Scientist: The target is a DUF86 domain-containing protein from the Parcubacteria group, with this sequence: MKDNNVYIDLIIAACKKISEYITGLDESAFLKQSIVQSAVLMQLQIVGEIAKKLDEKTTSKIDAPWKMIVGLRNLISHDYFALELGTIWKIAAADIPDLEEKLHAYLKTLGTSYVPPFGDTTPLME

The starting minibinder is: SDKIREALIKYFQADAKEQIELLESFVGGSEEDLQKYFSAMRKEVIEIIETKDPEELAKFMKKN

Predicted complex (target, then binder):
């Protein structure tokens, strides 16, 4: 059963959405747009919650900061207004693209035995 | 709960631009209403992720 590969694909989708939300923004613009901030926070929480479902066999094969990634679910769910939005911006603008790249690389190592659930070929085209 | 779940289905099946527009429409522009709806949506998303198997979760989050 390849349940963890489905989770990886869902995390990639969330990362892609975050990047799309902030396309064309700098930090100053992000800090002024509460709707975009809320959308990013929703996807970051999804990333953290799904990452928690991954087993150690899968996470040990991917060189990503899994403790920090899973910890996003705790930081974000406590008090939205106490969040440091500059830190959220750095996560969204830098850490999320880095995570997405690592997840794509992992899926490439699976070769032809993996078929994305929704016909998305992006992970294997790089 | 049912209303929030229906809104989440519509939200996850939309593209990124539409997702931003849907969030705006849900709250009518009020910051307080945005946080109220967003908090309810997050609670529902957590429950869905906790209770659904991977295939069900993929169907919910990424419509064909």
């Amino acid at each position: 059963m390849k349940d963890n590969n489905v989770y990886i694909d869902l995390i990639i989708a969330a990362c892609k959405k975050i990047s799309e939300y902030i396309t064309g923004l700098d930090e100053s613009a992000f800090l002024k747009q509460s709707i975009v901030q809320s959308a990013v926070l929703m996807q970051l929480q999804i990333v953290g919650e799904i990452a928690k479902k991954l087993d150690e066999k899968t996470t040990s094969k991917i060189d990503a900061p899994w403790k920090m990634i899973v910890g996003l679910r705790n930081l974000i769910s406590h008090d939205y207004f106490a969040l440091e939005l500059g830190t959220i911006w750095k996560i969204a603008a830098a850490d999320i693209p880095d995570l997405e790249e690592k997840l794509h690389a992992y899926l490439k190592t699976l070769g032809t035995s993996y078929v994305p659930p929704f016909g998305d070929t992006t992970p294997l085209m790089e | 709960s049912d209303k929030i779940r229906e809104a989440l289905i519509k939200y996850f099946q939309a593209d990124a631009k539409e997702q931003i527009e849907l969030l705006e429409s849900f709250v009518g522009g009020s910051e307080e209403d945005l946080q109220k709806y967003f908090s309810a949506m997050r609670k529902e998303v957590i429950e869905i992720i906790e209770t659904k198997d991977p295939e069900e979760l993929a169907k919910f989050m990424k419509k064909n």

Colleague: All structures and binding effects here are computed, not measured, and may be mistaken.

Scientist: The binder's Ala16, in helix 2, rests against the target's Glu20 and Tyr21. Is Ala16Glu expected to bind less well?

Colleague: Yes, much weaker binding is predicted, and the variant cannot be placed reliably on the target. Glutamate probably needs more room than this spot offers, and its charge may also repel Glu20.

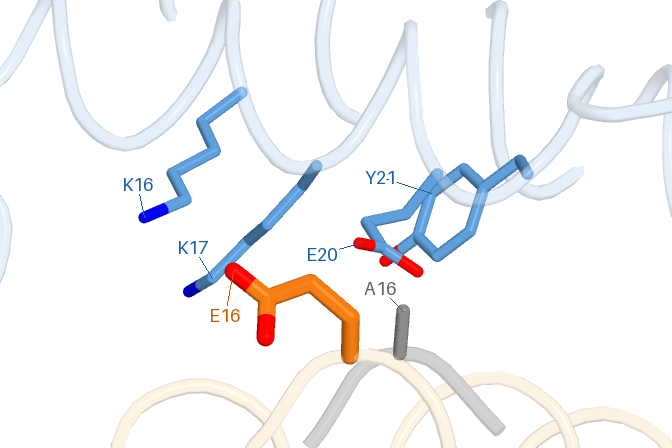
Ala16Glu near the target's Lys17, Glu20 and Tyr21, with the old side chain gray, the new one orange and target residues blue. Here and below, any dashes link polar atoms that lie close in one sampled model; the discussion ignores those that don't recur across predictions.

Scientist: Phe38Thr, Met41Phe, Arg42Gln and Ile46Ala come together in helix 3. On the target, Phe38 touches Ser38, Leu41 and Met42; Met41 touches Met42; Arg42 meets Met42 and hydrogen-bonds to Gln45; and Ile46 touches Gln45 and Glu49. Which way, if any, does predicted binding move?

Colleague: Upward, in the prediction, so this becomes the incumbent. Thr38 and Phe41 touch the target's Met42. Gln42 contacts its Ile76 and Gln45, with a backbone hydrogen bond to the latter, while Ala46 only grazes Gln45 and Glu49. Less bulk overall may let the helix settle better, but no single edit can take the credit.

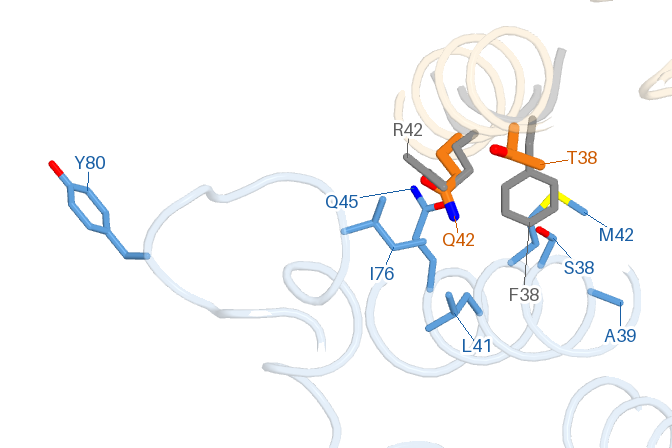
Arg42Gln and Phe38Thr by the target's Ser38, Leu41, Met42, Gln45 and Ile76.

Scientist: Ala46Leu enlarges that alanine grazing the target's Gln45 and Glu49. Is the predicted effect on affinity positive, negative or null?

Colleague: Negative, as modelled, so alanine stays. Leucine presses against both residues, but the binder's Gln42 loses its backbone hydrogen bond to Gln45. A bulky hydrophobic group may sit poorly against this polar pair.

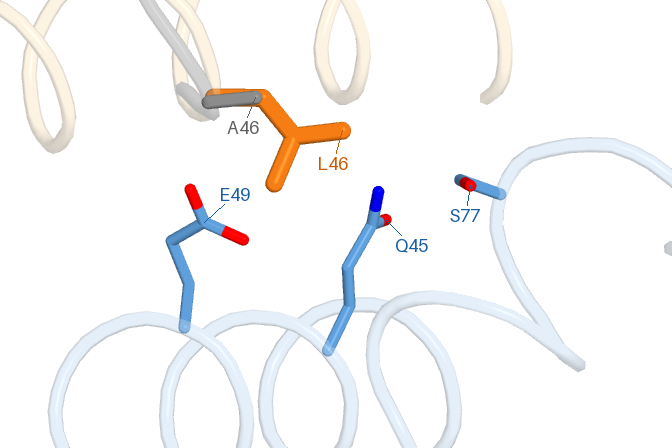
Ala46Leu facing the target's Gln45 and Glu49.

Scientist: Glu55, in the binder's helix 4, just brushes the target's Val6. Is Glu55Gln predicted to strengthen or weaken binding?

Colleague: Neither; predicted binding stays about the same, and the incumbent stands. Glutamine makes equally faint contact, suggesting the charge matters little here.

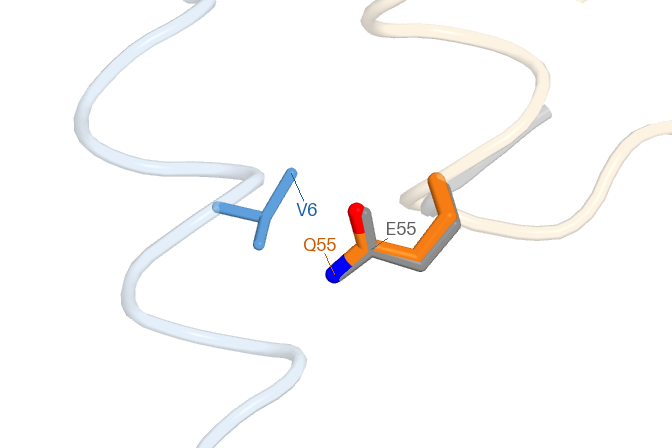
Glu55Gln near the target's Val6.

Scientist: Lys63, in the binder's tail, has no lasting contact with the target. Is Lys63Ile likely to make it stickier?

Colleague: No, predicted binding is about unchanged, so the edit is dropped. Isoleucine reaches the target's Asp9 and Leu10, but the binder's Val45 loses the target's Ile46. The gain and loss may cancel.

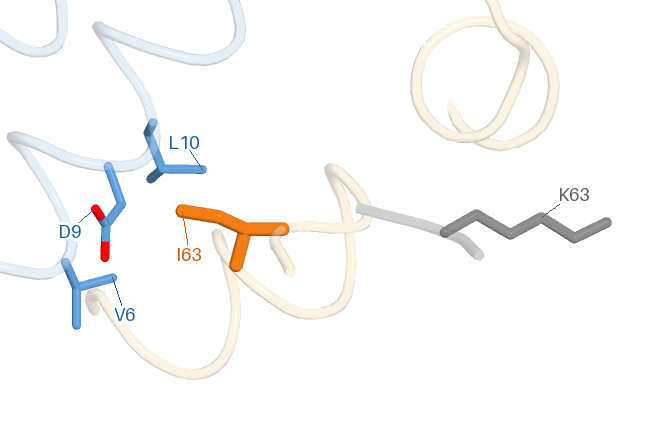
Lys63Ile near the target's Val6, Asp9 and Leu10, with the old binder overlaid on the new pose.

Scientist: The binder's Pro54, early in helix 4, lies against the target's Asp3, Val6 and Tyr7. After Pro54Met, how well is it expected to bind?

Colleague: Far less well, the prediction says. Methionine keeps those partners, but the binder's Gln19 loses a hydrogen bond to the target's Lys17, and its Val45 slips off the target's Ile46. Proline's rigid ring may set the start of the helix in a way flexible methionine cannot.

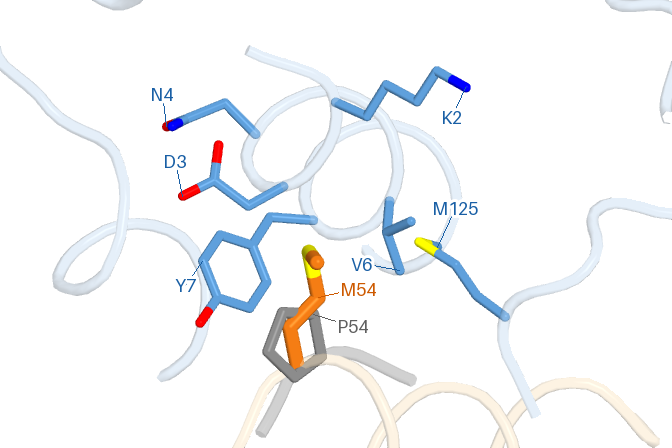
Pro54Met against the target's Asp3, Val6 and Tyr7.

Scientist: Ala16Trp replaces the alanine against the target's Glu20 and Tyr21. Is this variant expected to bind less well than the incumbent?

Colleague: Yes, far weaker binding is predicted, with no trustworthy arrangement of the complex. Tryptophan is uncharged, so crowding is the likelier explanation it shares with glutamate.

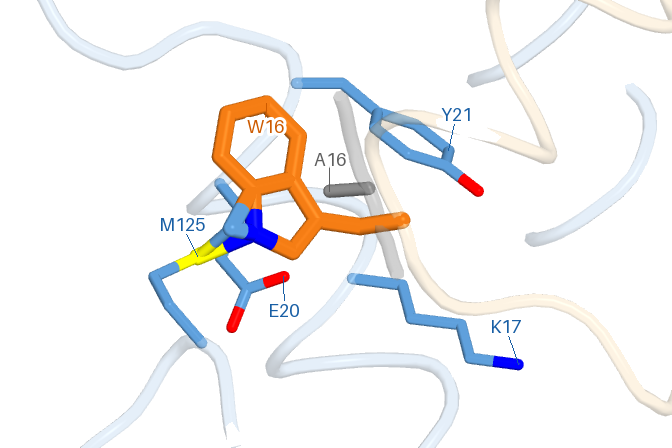
Ala16Trp beside the target's Lys17, Glu20 and Tyr21.

Scientist: Now take Leu23Lys, Val27Leu, Leu57Tyr and Lys62Arg together. On the target, Leu23 touches Ala39 and Met42, Val27 grazes Ile35, Leu57 grazes Tyr7 and Leu10, and Lys62 touches Leu10. Where does predicted binding go?

Colleague: Sharply downward in the prediction, which finds no dependable placement. Lysine at binder position 23 would put a charge on a hydrophobic patch, but any of these edits could be responsible.

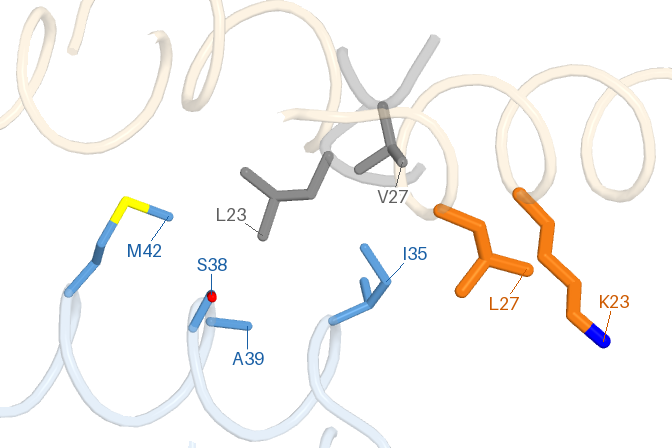
Leu23Lys and Val27Leu near the target's Ile35, Ala39 and Met42, with the variant overlaid on the earlier pose.

Scientist: Leu57Ile changes only that helix 4 leucine grazing the target's Tyr7 and Leu10. Is the effect positive, negative or null?

Colleague: Positive, as computed, making this the incumbent. Isoleucine sits properly against Leu10, perhaps because branching nearer the backbone fits better. That apparently outweighs losing a hydrogen bond from the binder's Tyr11 to the target's Tyr21, and contact between the binder's Met61 and the target's Ile50.

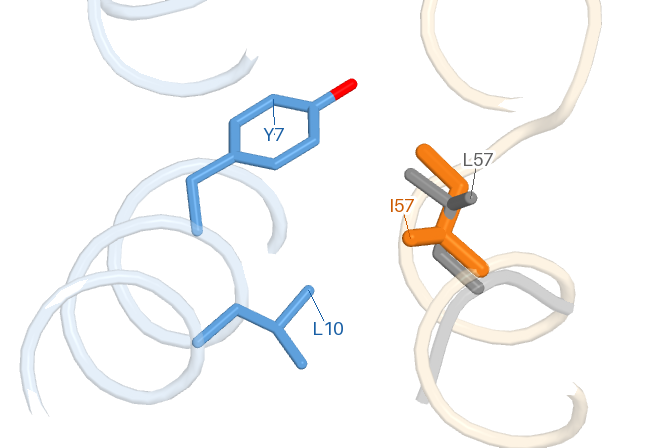
Leu57Ile by the target's Tyr7 and Leu10.

Scientist: Next door, the binder's Ala58 lightly touches the target's Val6 and Leu10. Is Ala58Glu predicted to strengthen or weaken binding?

Colleague: Neither is predicted, so alanine remains. Glutamate makes fuller contact with both, but a charged tip probably gains little beside hydrophobic side chains.

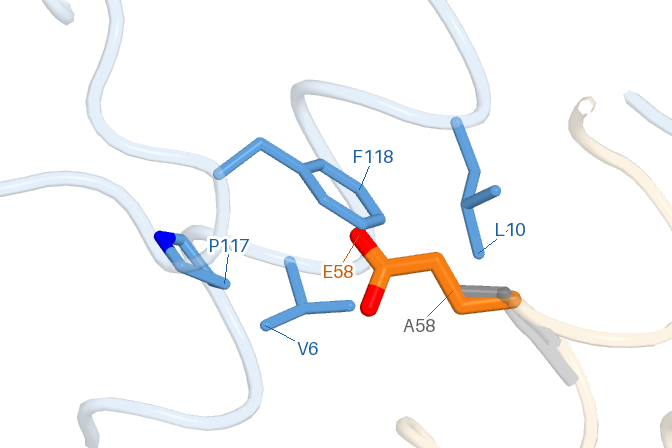
Ala58Glu near the target's Val6 and Leu10.

Scientist: Consider Ala16Lys, Leu23Tyr, Glu31Met and Glu50Met together. On the target, Ala16 meets Glu20 and Tyr21, Leu23 meets Ile35 and Ala39, Glu31 hydrogen-bonds to Ser34, and Glu50 has a backbone hydrogen bond with Lys53. Is the binder likely to be stickier?

Colleague: No, it is predicted to be far less sticky, and its position on the target is uncertain. Enlarging the binder's Ala16 could suffice, given the earlier variants, though the other edits may contribute.

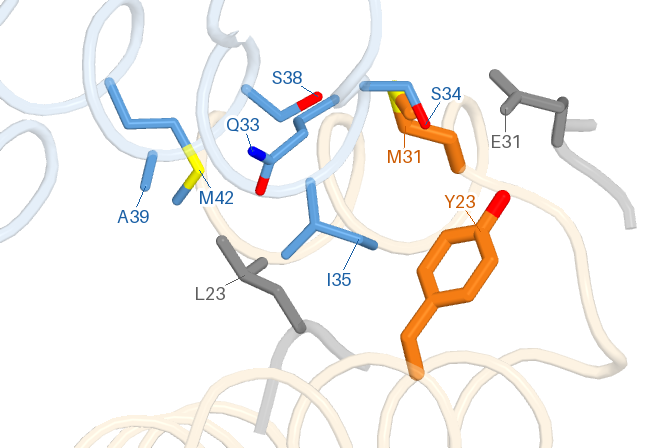
Leu23Tyr and Glu31Met near the target's Ser34, Ile35 and Ala39, with the variant overlaid on the earlier pose.

Scientist: Gln19, in the binder's helix 2, lies against the target's Lys17 and Tyr21 and hydrogen-bonds to the tyrosine. How well is Gln19Leu expected to bind?

Colleague: Probably far less well; no convincing complex is predicted. Leucine is similar in size but its side chain cannot hydrogen-bond, which suggests the amide helps anchor this helix.

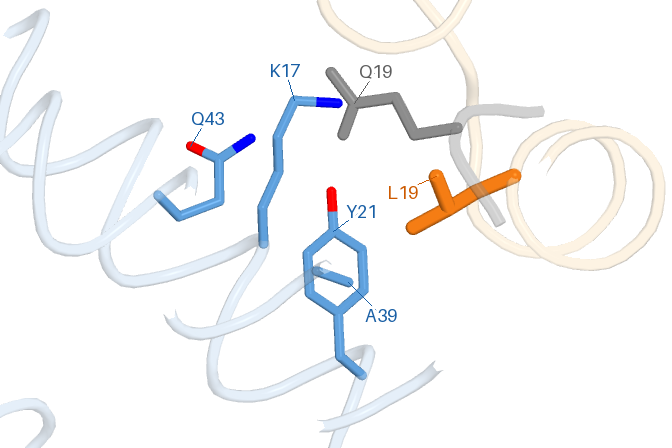
Gln19Leu by the target's Lys17 and Tyr21.

Scientist: The binder's Gln35, in helix 3, touches the target's Phe81. Is Gln35Tyr expected to bind less well than the incumbent?

Colleague: No, comparable binding is predicted, and the incumbent stays. Tyrosine also touches Phe81, while the binder's Met61 loses the target's Leu10. Pairing aromatic rings seems to bring no net benefit here.

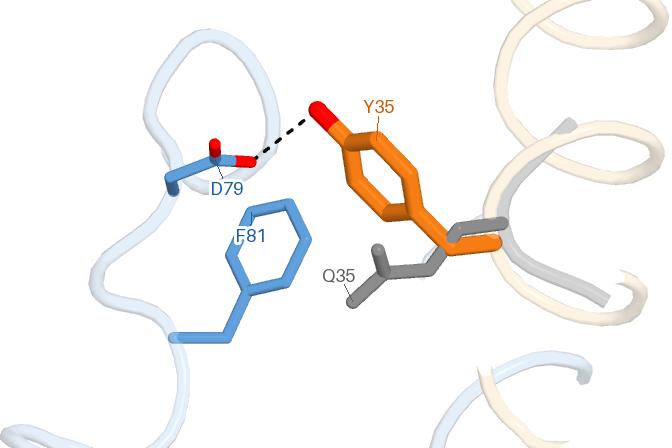
Gln35Tyr near the target's Asp79 and Phe81.

Scientist: Ala16Phe puts a ring where alanine meets the target's Glu20 and Tyr21. In what direction, if any, would predicted binding move?

Colleague: Steeply downward, as modelled. Phenylalanine keeps Glu20 but loses Tyr21, and the binder's Ala14 loses its backbone hydrogen bond to the target's Lys17. Although the binder's Tyr11 regains its bond to Tyr21, the ring probably wedges this region apart.

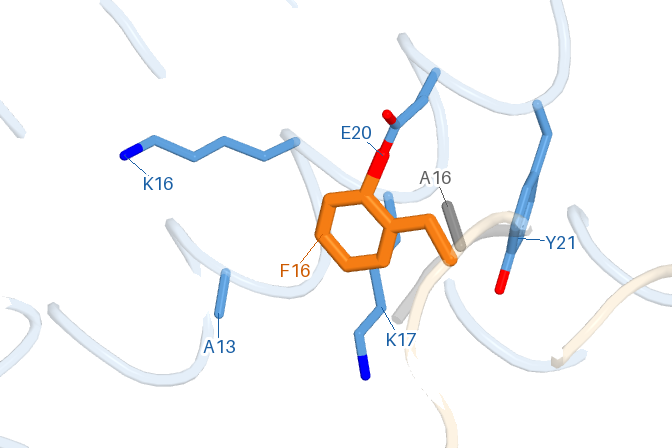
Ala16Phe beside the target's Lys17, Glu20 and Tyr21.

Scientist: Phe12, in the binder's helix 1, makes only glancing contact with the target's Lys17. Is the effect of Phe12Leu positive, negative or null?

Colleague: Positive in the prediction, and it becomes the incumbent. Leu12 gains a backbone hydrogen bond to Lys17, though the binder's Thr38 loses the target's Met42. Leucine's side chain cannot make that bond, so its smaller size may let the main chain approach.

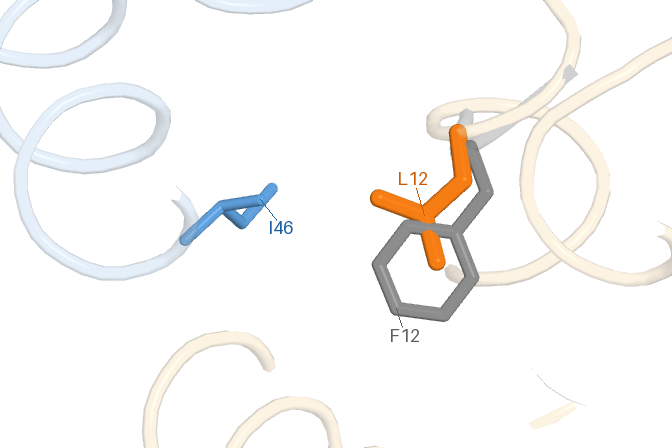
Phe12Leu near the target's Ile46.

Scientist: The binder's Gln13, also in helix 1, has no consistent target contact. Is Gln13Pro predicted to strengthen or weaken binding?

Colleague: It is predicted to weaken it greatly, leaving the docking unresolved. Proline restricts the backbone and lacks an amide hydrogen, so it may distort the neighboring Leu12 and Ala14, whose backbones bond to the target's Lys17.

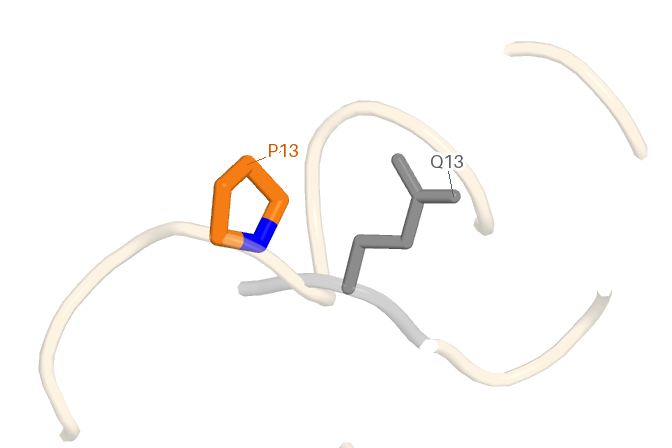
Gln13Pro, with the variant overlaid on the earlier pose and no target residue close enough to draw.

Scientist: Ala46Gly removes the methyl group skimming the target's Gln45 and Glu49. Is the binder likely to be stickier?

Colleague: No, predicted binding is about level, so alanine is kept. Glycine skims the same pair, suggesting this position mainly needs to stay out of the way.

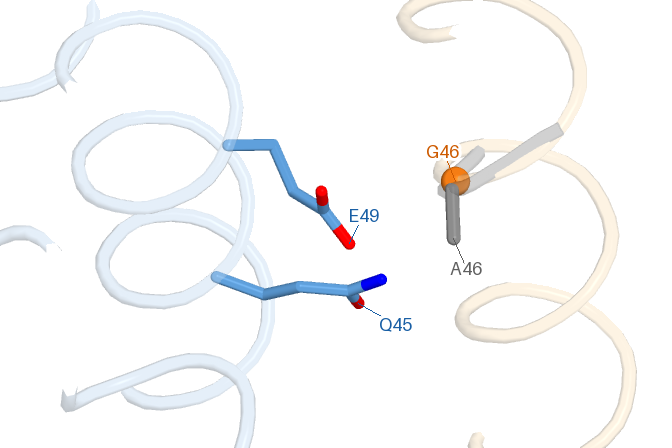
Ala46Gly facing the target's Gln45 and Glu49.

Scientist: Which design is best overall?

Colleague: The incumbent carrying Phe12Leu, Phe38Thr, Met41Phe, Arg42Gln, Ile46Ala and Leu57Ile. Its modelled interface is confident, and it is predicted to bind far better than the starting design: SDKIREALIKYLQADAKEQIELLESFVGGSEEDLQKYTSAFQKEVAEIIETKDPEEIAKFMKKN

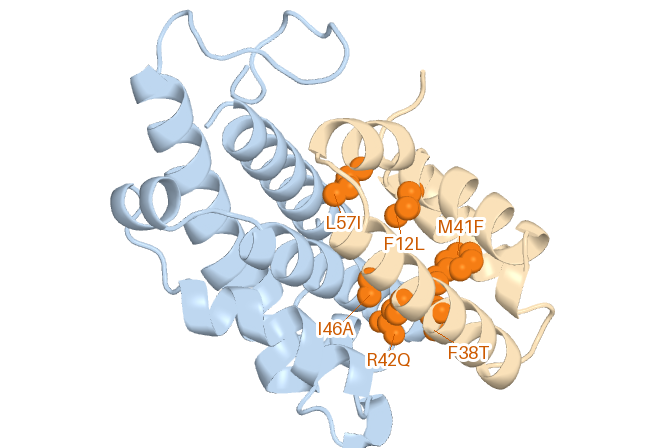
The final complex, with the target pale blue, the binder pale orange and side chains that differ from the start as orange spheres.

Scientist: What does this target want from a binder?

Colleague: The predictions favor hydrophobic side chains along its helices. The binder's Ile20, Leu23 and Leu34 gather around the target's Ile35, its Phe41 covers Met42, and its Val45 and Ile49 cover Ile46, though none of these is tested alone. Near the target's Val6 and Leu10, they favor a rigid proline at binder position 54 and isoleucine at 57.

Around the target's Lys17 and Tyr21, they favor a tiny residue at binder position 16, a hydrogen-bonding glutamine at 19, and leucine at 12, with the backbone there and at 14 reaching Lys17.

They argue against bulk at binder positions 16 and 46, proline at 13, and losing the amide at 19 or the proline at 54. Extra contact at 58 or 63, or a ring at 35, brings no predicted gain.